# Mutations in an antibody Fv directed at an Enterococcus PTS EIIB protein

The target was a PTS EIIB type-2 domain-containing protein from Enterococcus.

Target sequence: MIMEKKNILVVCGNGAATSTMVLQTLKEMFDEKGVRVELAQKKVQEVNELIKDDYYDMVVSTSGTDFVNPHSIPVFSGVPLLTGLGKEQMLDDVLAALK

Starting Fv, numbered sequentially along each chain: VH: QVQLTESGPGLVAPSQSLSITCTVSGFSLTEYDVHWVRQPPGKGLEWLVVIGASGNAYYNSALKSRLSISKDNSKSQVFLKMNSLQTDDTAMYYCARSIGLLYWGQGTTLTVSS VL: DIELTQSPATLSVTPGDSVSLSCRASQSLRITVHWYQQKSHESPRLLIKYASILESGIPSRFSGSGSGTDFTLSINSVETEDFGMYFCQQHQGLSTTFGGGTKLEIK

All structures and binding outcomes described here were computed, not measured.

## Variant 1: VH Phe52, VL Ser92 and VL Arg94

This variant carried phenylalanine in place of VH Gly52, serine in place of VL Gln92 and arginine in place of VL Leu94. The glycine had made no stable contact, the glutamine had grazed target Asn69, and the leucine had rested against target Val68. For predicted binding, the combination was beneficial, and it became the parent.

VH Phe52 lay against target Thr65 and Asp66, while VL Arg94 formed a salt bridge with that aspartate and met target Phe67 and Val68. VL Ser92 made only glancing contact. Target Asp66 also gained hydrogen bonds from VH Asn56 and Tyr58 and no longer sat near the like charge of VH Asp33. Better surroundings for this target carboxylate probably contributed, although no mutation was isolated.

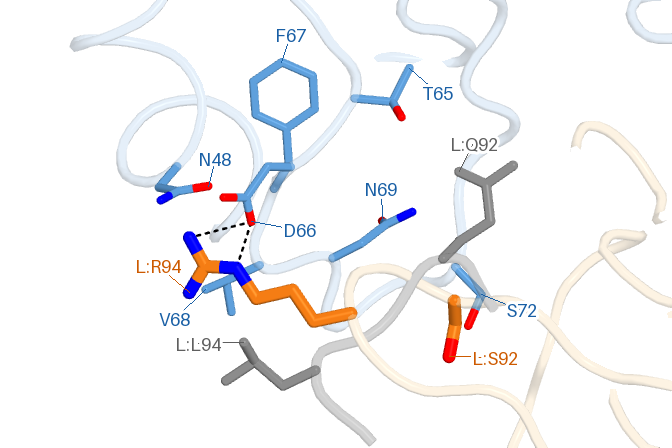
Serine in place of VL Gln92 and arginine in place of VL Leu94 near target Asp66, Phe67 and Asn69, with old side chains gray, new ones orange and target residues blue. The close-ups each come from a single predicted structure, whose polar contacts are dashed; some don't hold up in repeat predictions, and the text doesn't count them.

## Variant 2: VH Asp31 and VL Asn32

Aspartate was put in place of VH Glu31, which had touched target Val79, and asparagine in place of VL Thr32, which had hydrogen-bonded to the backbone of target Ser72. In modelled binding the variant was improved, and both mutations were carried forward.

Each new residue kept its predecessor's contact, while VH Ile99 gained contact with target Val75. The Fv may have settled more closely, but the mutated residues' own contacts did not explain the gain.

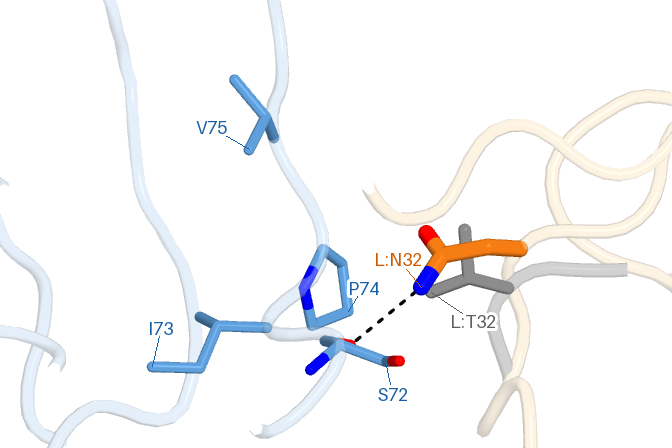
Asparagine in place of VL Thr32, beside target Ser72 to Val75.

## Variant 3: VL Asn49 and Met50

VL received asparagine in place of Lys49 and methionine in place of Tyr50. The lysine had formed a salt bridge with target Asp93; the tyrosine had lain against target Val75 and Phe76, hydrogen-bonding to the valine's backbone. Introduced into the parent, the pair produced a predicted loss in binding and was discarded.

Methionine touched target Pro74 and Phe76 but had no hydroxyl to offer, and the short, neutral asparagine could not form a salt bridge. Either missing polar interaction could have been responsible.

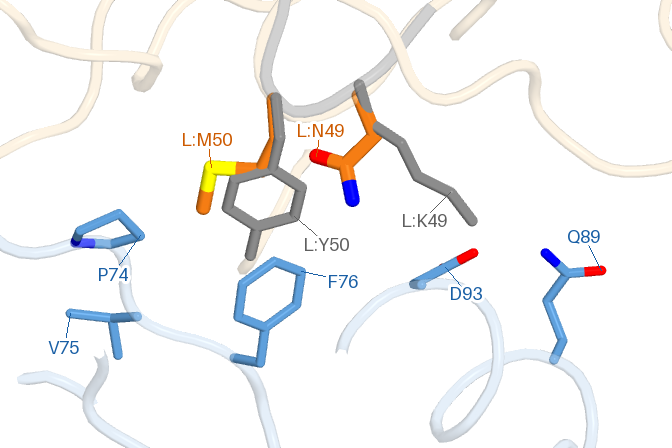
Asparagine in place of VL Lys49 and methionine in place of VL Tyr50, near target Val75, Phe76 and Asp93.

## Variant 4: VL Thr53, Arg56 and Pro92

Here VL had threonine in place of Ile53, arginine in place of Ser56 and proline in place of Ser92. The isoleucine had covered target helix residues Asp93, Ala96 and Ala97. VL Ser56 had brushed target Gln89, and VL Ser92 had touched target Ser72 and made a backbone hydrogen bond to target Asn69. For computed binding, these mutations were harmful, and the parent was retained.

The Fv shifted. Arginine paired with target Glu88, but threonine kept only target Ala96, and proline, which lacks an amide hydrogen, held no lasting contact. The new salt bridge apparently could not offset these losses.

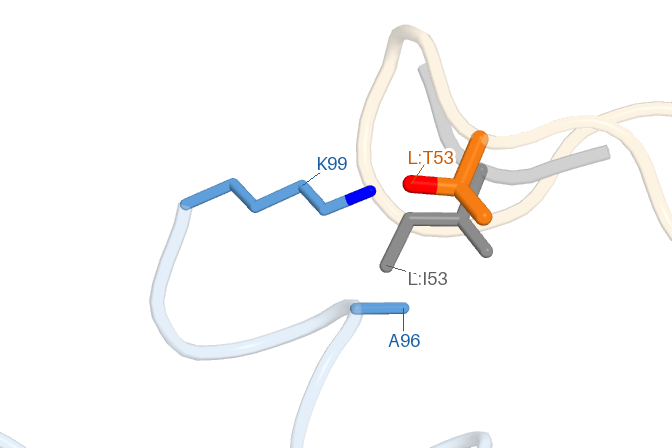
Threonine in place of VL Ile53 near target Ala96 and Lys99, with the parent laid onto the new pose.

## Variant 5: VL His29 and Tyr32

Histidine stood in place of VL Leu29, which had skimmed target Ser72, and tyrosine in place of VL Asn32, which had hydrogen-bonded to that serine's backbone. In predicted binding the variant was severely impaired, and it was dropped.

It could not be placed reliably on the target. A tyrosine ring may have been too bulky so near the target backbone, although the histidine could also have disturbed the loop.

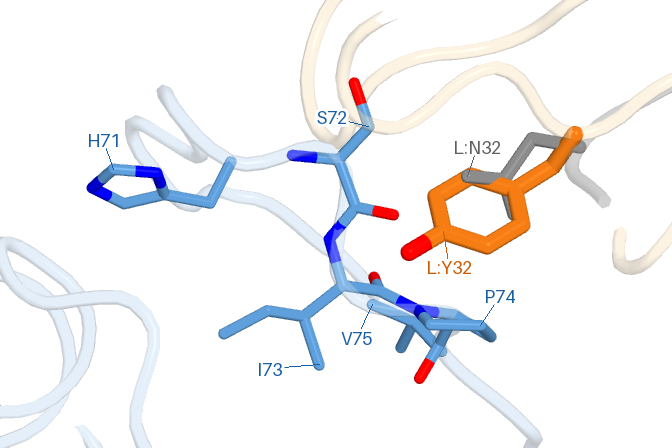
Tyrosine in place of VL Asn32 near target His71 to Val75, with the variant laid onto the parent's pose.

## Variant 6: VH Thr54 and Pro57

VH received threonine in place of Ser54, a hydrogen-bond partner of target Asp66, and proline in place of Ala57, which had no stable contact. In the parent, these mutations produced essentially no net change in expected binding and were not adopted.

Threonine preserved the hydrogen bond and, with its extra methyl group, packed against target Val44 and Asp66. Proline did not engage the target. The added packing was perhaps too modest to matter, or was offset by the proline.

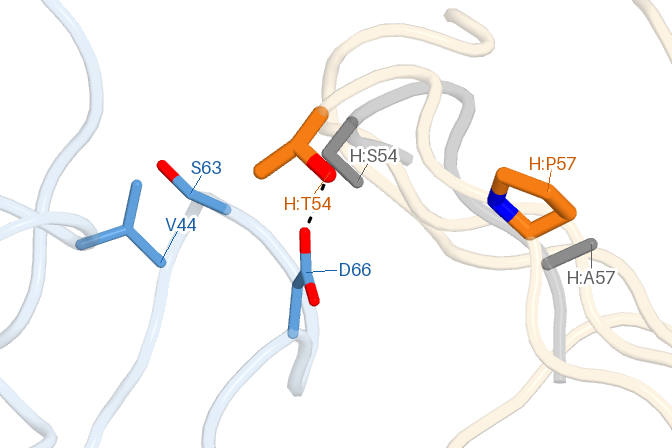
Threonine in place of VH Ser54 and proline in place of VH Ala57, with target Val44, Ser63 and Asp66.

## Variant 7: VH Thr54 and Pro101

Threonine again stood in place of VH Ser54, the partner of target Asp66, now with proline in place of VH Leu101, which had made no lasting contact. For predicted binding, this pairing was beneficial, and it became the parent.

Threonine again reached target Val44. Proline held no contact itself, but VH Asp31 gained a backbone-to-backbone hydrogen bond with target Gly64, and VH Tyr32 a hydrogen bond to target Ser77. Comparison with variant 6 suggested an indirect contribution from the proline, possibly through stiffening of CDR-H3, though it was never tested alone.

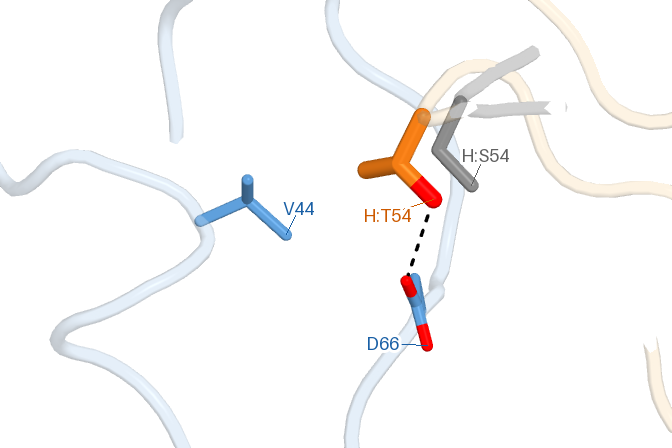
Threonine in place of VH Ser54, beside target Val44 and Asp66.

## Variant 8: VH Ser54 and VL Thr94

Serine returned in place of VH Thr54, which had contacted target Val44 and Asp66, alongside threonine in place of VL Arg94, which by then rested only on target Phe67. Modelled binding was impaired, so the parent stood.

Serine still bonded to target Asp66 but lost the valine, and VL Thr94 scarcely reached the phenylalanine. VL Ser92 also lost its hydrogen bonds. The smaller side chains may have loosened the fit at either site.

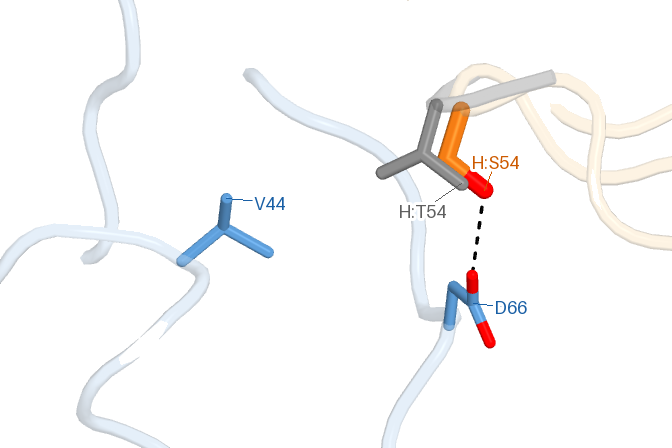
Serine in place of VH Thr54, beside target Val44 and Asp66.

## Variant 9: VL Tyr28, Arg32 and Asn92

VL carried tyrosine in place of Ser28, arginine in place of Asn32 and asparagine in place of Ser92. Of the old residues, the first had grazed target Ser72, the second had hydrogen-bonded to its backbone, and the third had bonded to both it and target Asn69. Introduced into the parent, the set produced a large loss in predicted binding and was rejected.

Arginine lay against target Ser72 and Ile73 without the backbone bond, and the other new residues made only faint contact. Packing seemed a poor substitute for hydrogen bonds along this target loop.

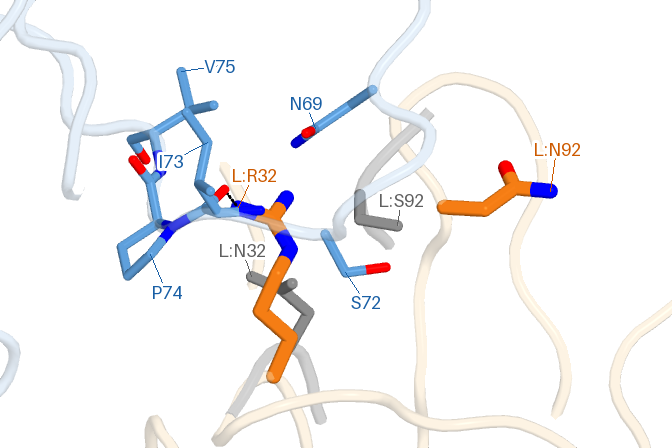
Arginine in place of VL Asn32 and asparagine in place of VL Ser92, near target Asn69, Ser72 and Ile73.

## Variant 10: VH Lys100 and VL Asn94

Lysine was put in place of VH Gly100, which had brushed target Val75, and asparagine in place of VL Arg94, which had leaned on target Phe67. For computed binding, the mutations were very harmful, and neither was kept.

No dependable binding geometry emerged. A long, charged residue may not have fitted where glycine sat, but shortening VL residue 94 had also accompanied the loss in variant 8.

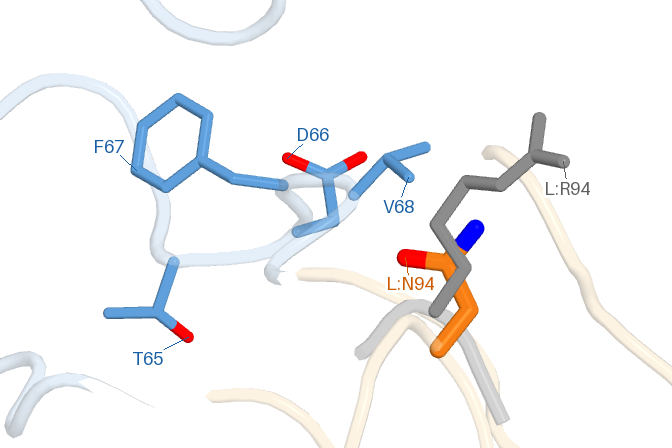
Asparagine in place of VL Arg94, with target Thr65 to Val68.

## Variant 11: VH Thr33, Lys53 and Thr99

VH had threonine in place of Asp33, lysine in place of Ala53 and threonine in place of Ile99. On the target, the aspartate had touched Gly64 and hydrogen-bonded to Thr65, the alanine had met Ser63, and the isoleucine had nestled among Ser61, Gly64, Thr65, Val75, Phe76 and Ser77. In expected binding the variant was greatly impaired, and it was set aside.

The Fv moved, and lysine bonded to the backbone of target Thr62. However, VH Thr33 formed no hydrogen bonds with the target, and VH Thr99 retained only target Ser77. Losing polar anchoring and nonpolar packing together was the likely cause.

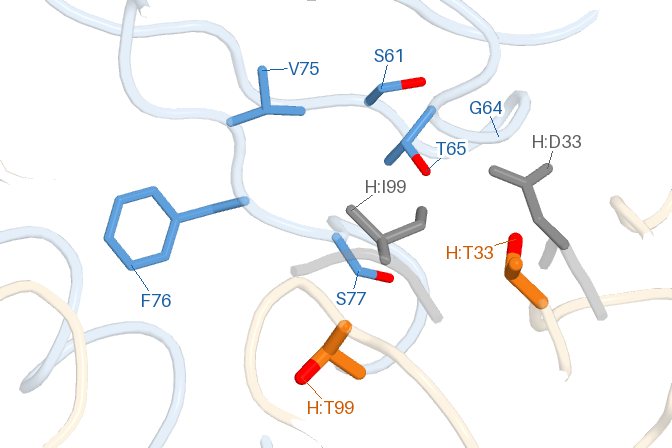
Threonines in place of VH Asp33 and Ile99, near target Gly64, Thr65, Val75 and Ser77.

## Variant 12: VH Ser33 and VL Arg93

Serine stood in place of VH Asp33, which had bonded to the backbone and side chain of target Thr65, and arginine in place of VL Gly93, which had skimmed target Asn69. In the parent, these changes produced a steep loss in predicted binding and were discarded.

The complex was too uncertain for contacts to be assigned. Serine may have failed to replace the carboxylate's hydrogen bonds, or arginine may have distorted CDR-L3.

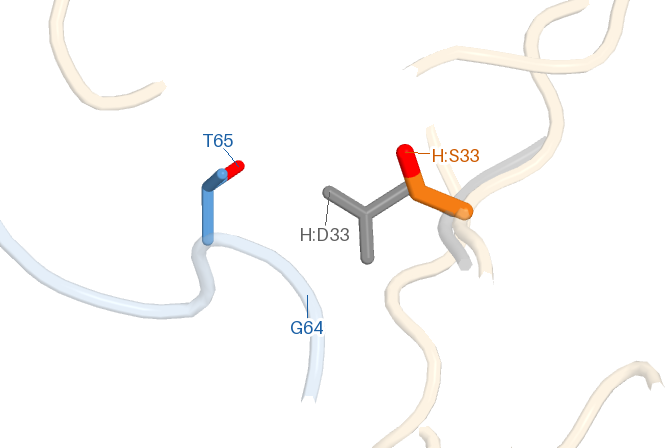
Serine in place of VH Asp33 near target Gly64 and Thr65, with the variant laid onto the parent's pose.

## Variant 13: VH Glu31, Pro57 and Val99

VH received glutamate in place of Asp31, proline in place of Ala57 and valine in place of Ile99. The aspartate had engaged target Gly64 and Val79, the alanine had no stable partner, and the isoleucine had spanned the target segments around Thr65 and Phe76. For modelled binding, the set was largely inconsequential, and the parent remained.

Glutamate reproduced the aspartate's contacts, proline stayed unengaged, and valine kept all the isoleucine's partners except target Ser61. A slightly smaller side chain thus seemed acceptable at VH position 99 if it remained nonpolar.

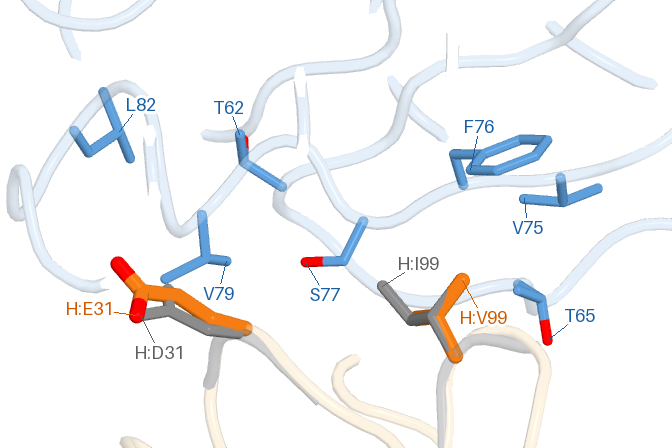
Valine in place of VH Ile99 and glutamate in place of VH Asp31, near target Thr65, Phe76 and Val79.

## Variant 14: VH Thr31 and Ser56

Threonine was put in place of VH Asp31, the partner of target Gly64 and Val79, and serine in place of VH Asn56, which had hydrogen-bonded to target Asp66. In predicted binding the variant was about unchanged, and it did not replace the parent.

All those contacts persisted, and threonine also touched target Thr62. VH position 31 was probably tolerant because its hydrogen bond came from the backbone.

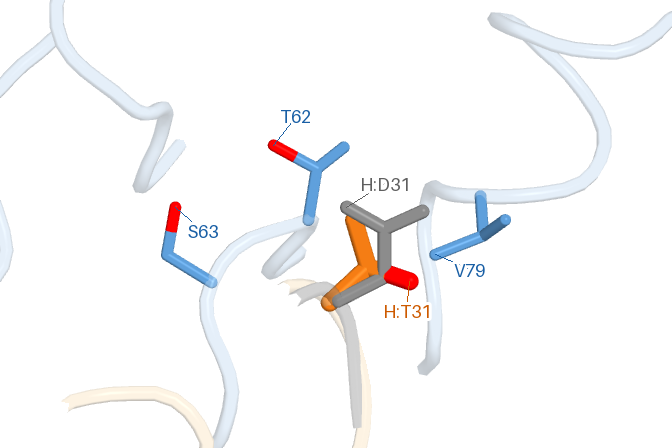
Threonine in place of VH Asp31, near target Thr62, Ser63 and Val79.

## Variant 15: VH Ser30, Glu33 and Leu52

VH carried serine in place of Thr30, glutamate in place of Asp33 and leucine in place of Phe52. On the target, the threonine had grazed Thr62 and Ser63, the aspartate had held Gly64 and Thr65, and the phenylalanine had covered Thr65 and Asp66. Introduced into the parent, the mutations produced a loss in computed binding and were not kept.

Glutamate preserved the bonds to target Thr65 but lost the glycine contact, leucine met only target Asp66, and serine had no stable partner. VH Asp31 and Tyr32 lost their hydrogen bonds too, suggesting that conserving chemical character had not conserved the fit.

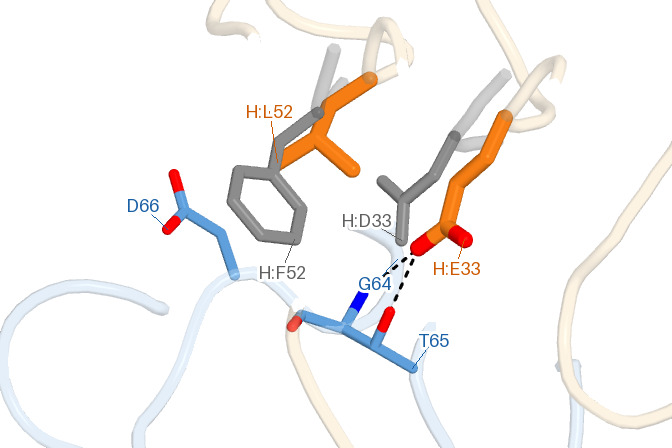
Glutamate in place of VH Asp33 and leucine in place of VH Phe52, beside target Gly64 to Asp66.

## The resulting design and the target's preferences

Variant 7 was the best overall, with predicted binding far better than that of the starting Fv and a confidently modelled interface. It had acquired VH Asp31, Phe52, Thr54 and Pro101, and VL Asn32, Ser92 and Arg94.

Final sequence: VH: QVQLTESGPGLVAPSQSLSITCTVSGFSLTDYDVHWVRQPPGKGLEWLVVIFATGNAYYNSALKSRLSISKDNSKSQVFLKMNSLQTDDTAMYYCARSIGPLYWGQGTTLTVSS VL: DIELTQSPATLSVTPGDSVSLSCRASQSLRINVHWYQQKSHESPRLLIKYASILESGIPSRFSGSGSGTDFTLSINSVETEDFGMYFCQQHSGRSTTFGGGTKLEIK

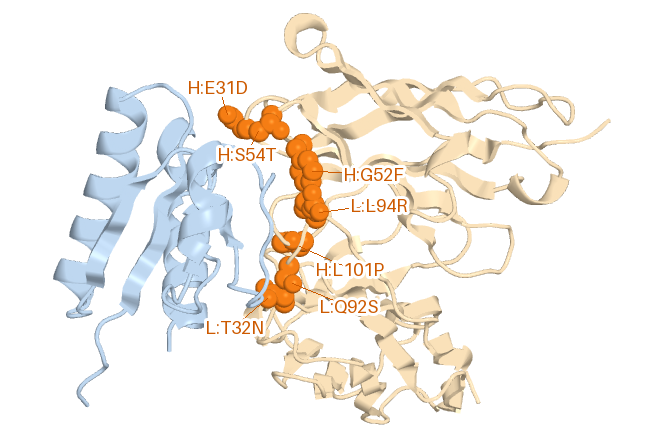
The final complex, with the target pale blue, the Fv pale orange and side chains that differ from the start as orange spheres.

In VH, the predictions favored a branched nonpolar residue at position 99, between target Thr65 and the Val75 to Ser77 strand. Around the target's Gly64 to Asp66 loop they favored aspartate at VH 33, an aromatic ring at VH 52 and small hydrogen-bonding residues at VH 54 and 56. VH Tyr32 added a bond to target Ser77, while VH 31 accepted several side chains.

In VL, they favored compact polar residues at 32 and 92 facing target Ser72, and a long arginine at 94 against target Phe67. VL Tyr50 and Ile53 supplied packing on the target's strand and helix, while VL Arg30 and Lys49 paired with target Asp54 and Asp93, respectively.

Because mutations always came in groups, these preferences remained inferences. Within that limit, the predictions argued against bulky residues in place of VL Asn32, VL Gly93 or VH Gly100, against replacing VH Asp33, against a polar residue at VH 99, and against trading established packing and hydrogen bonds for a new salt bridge.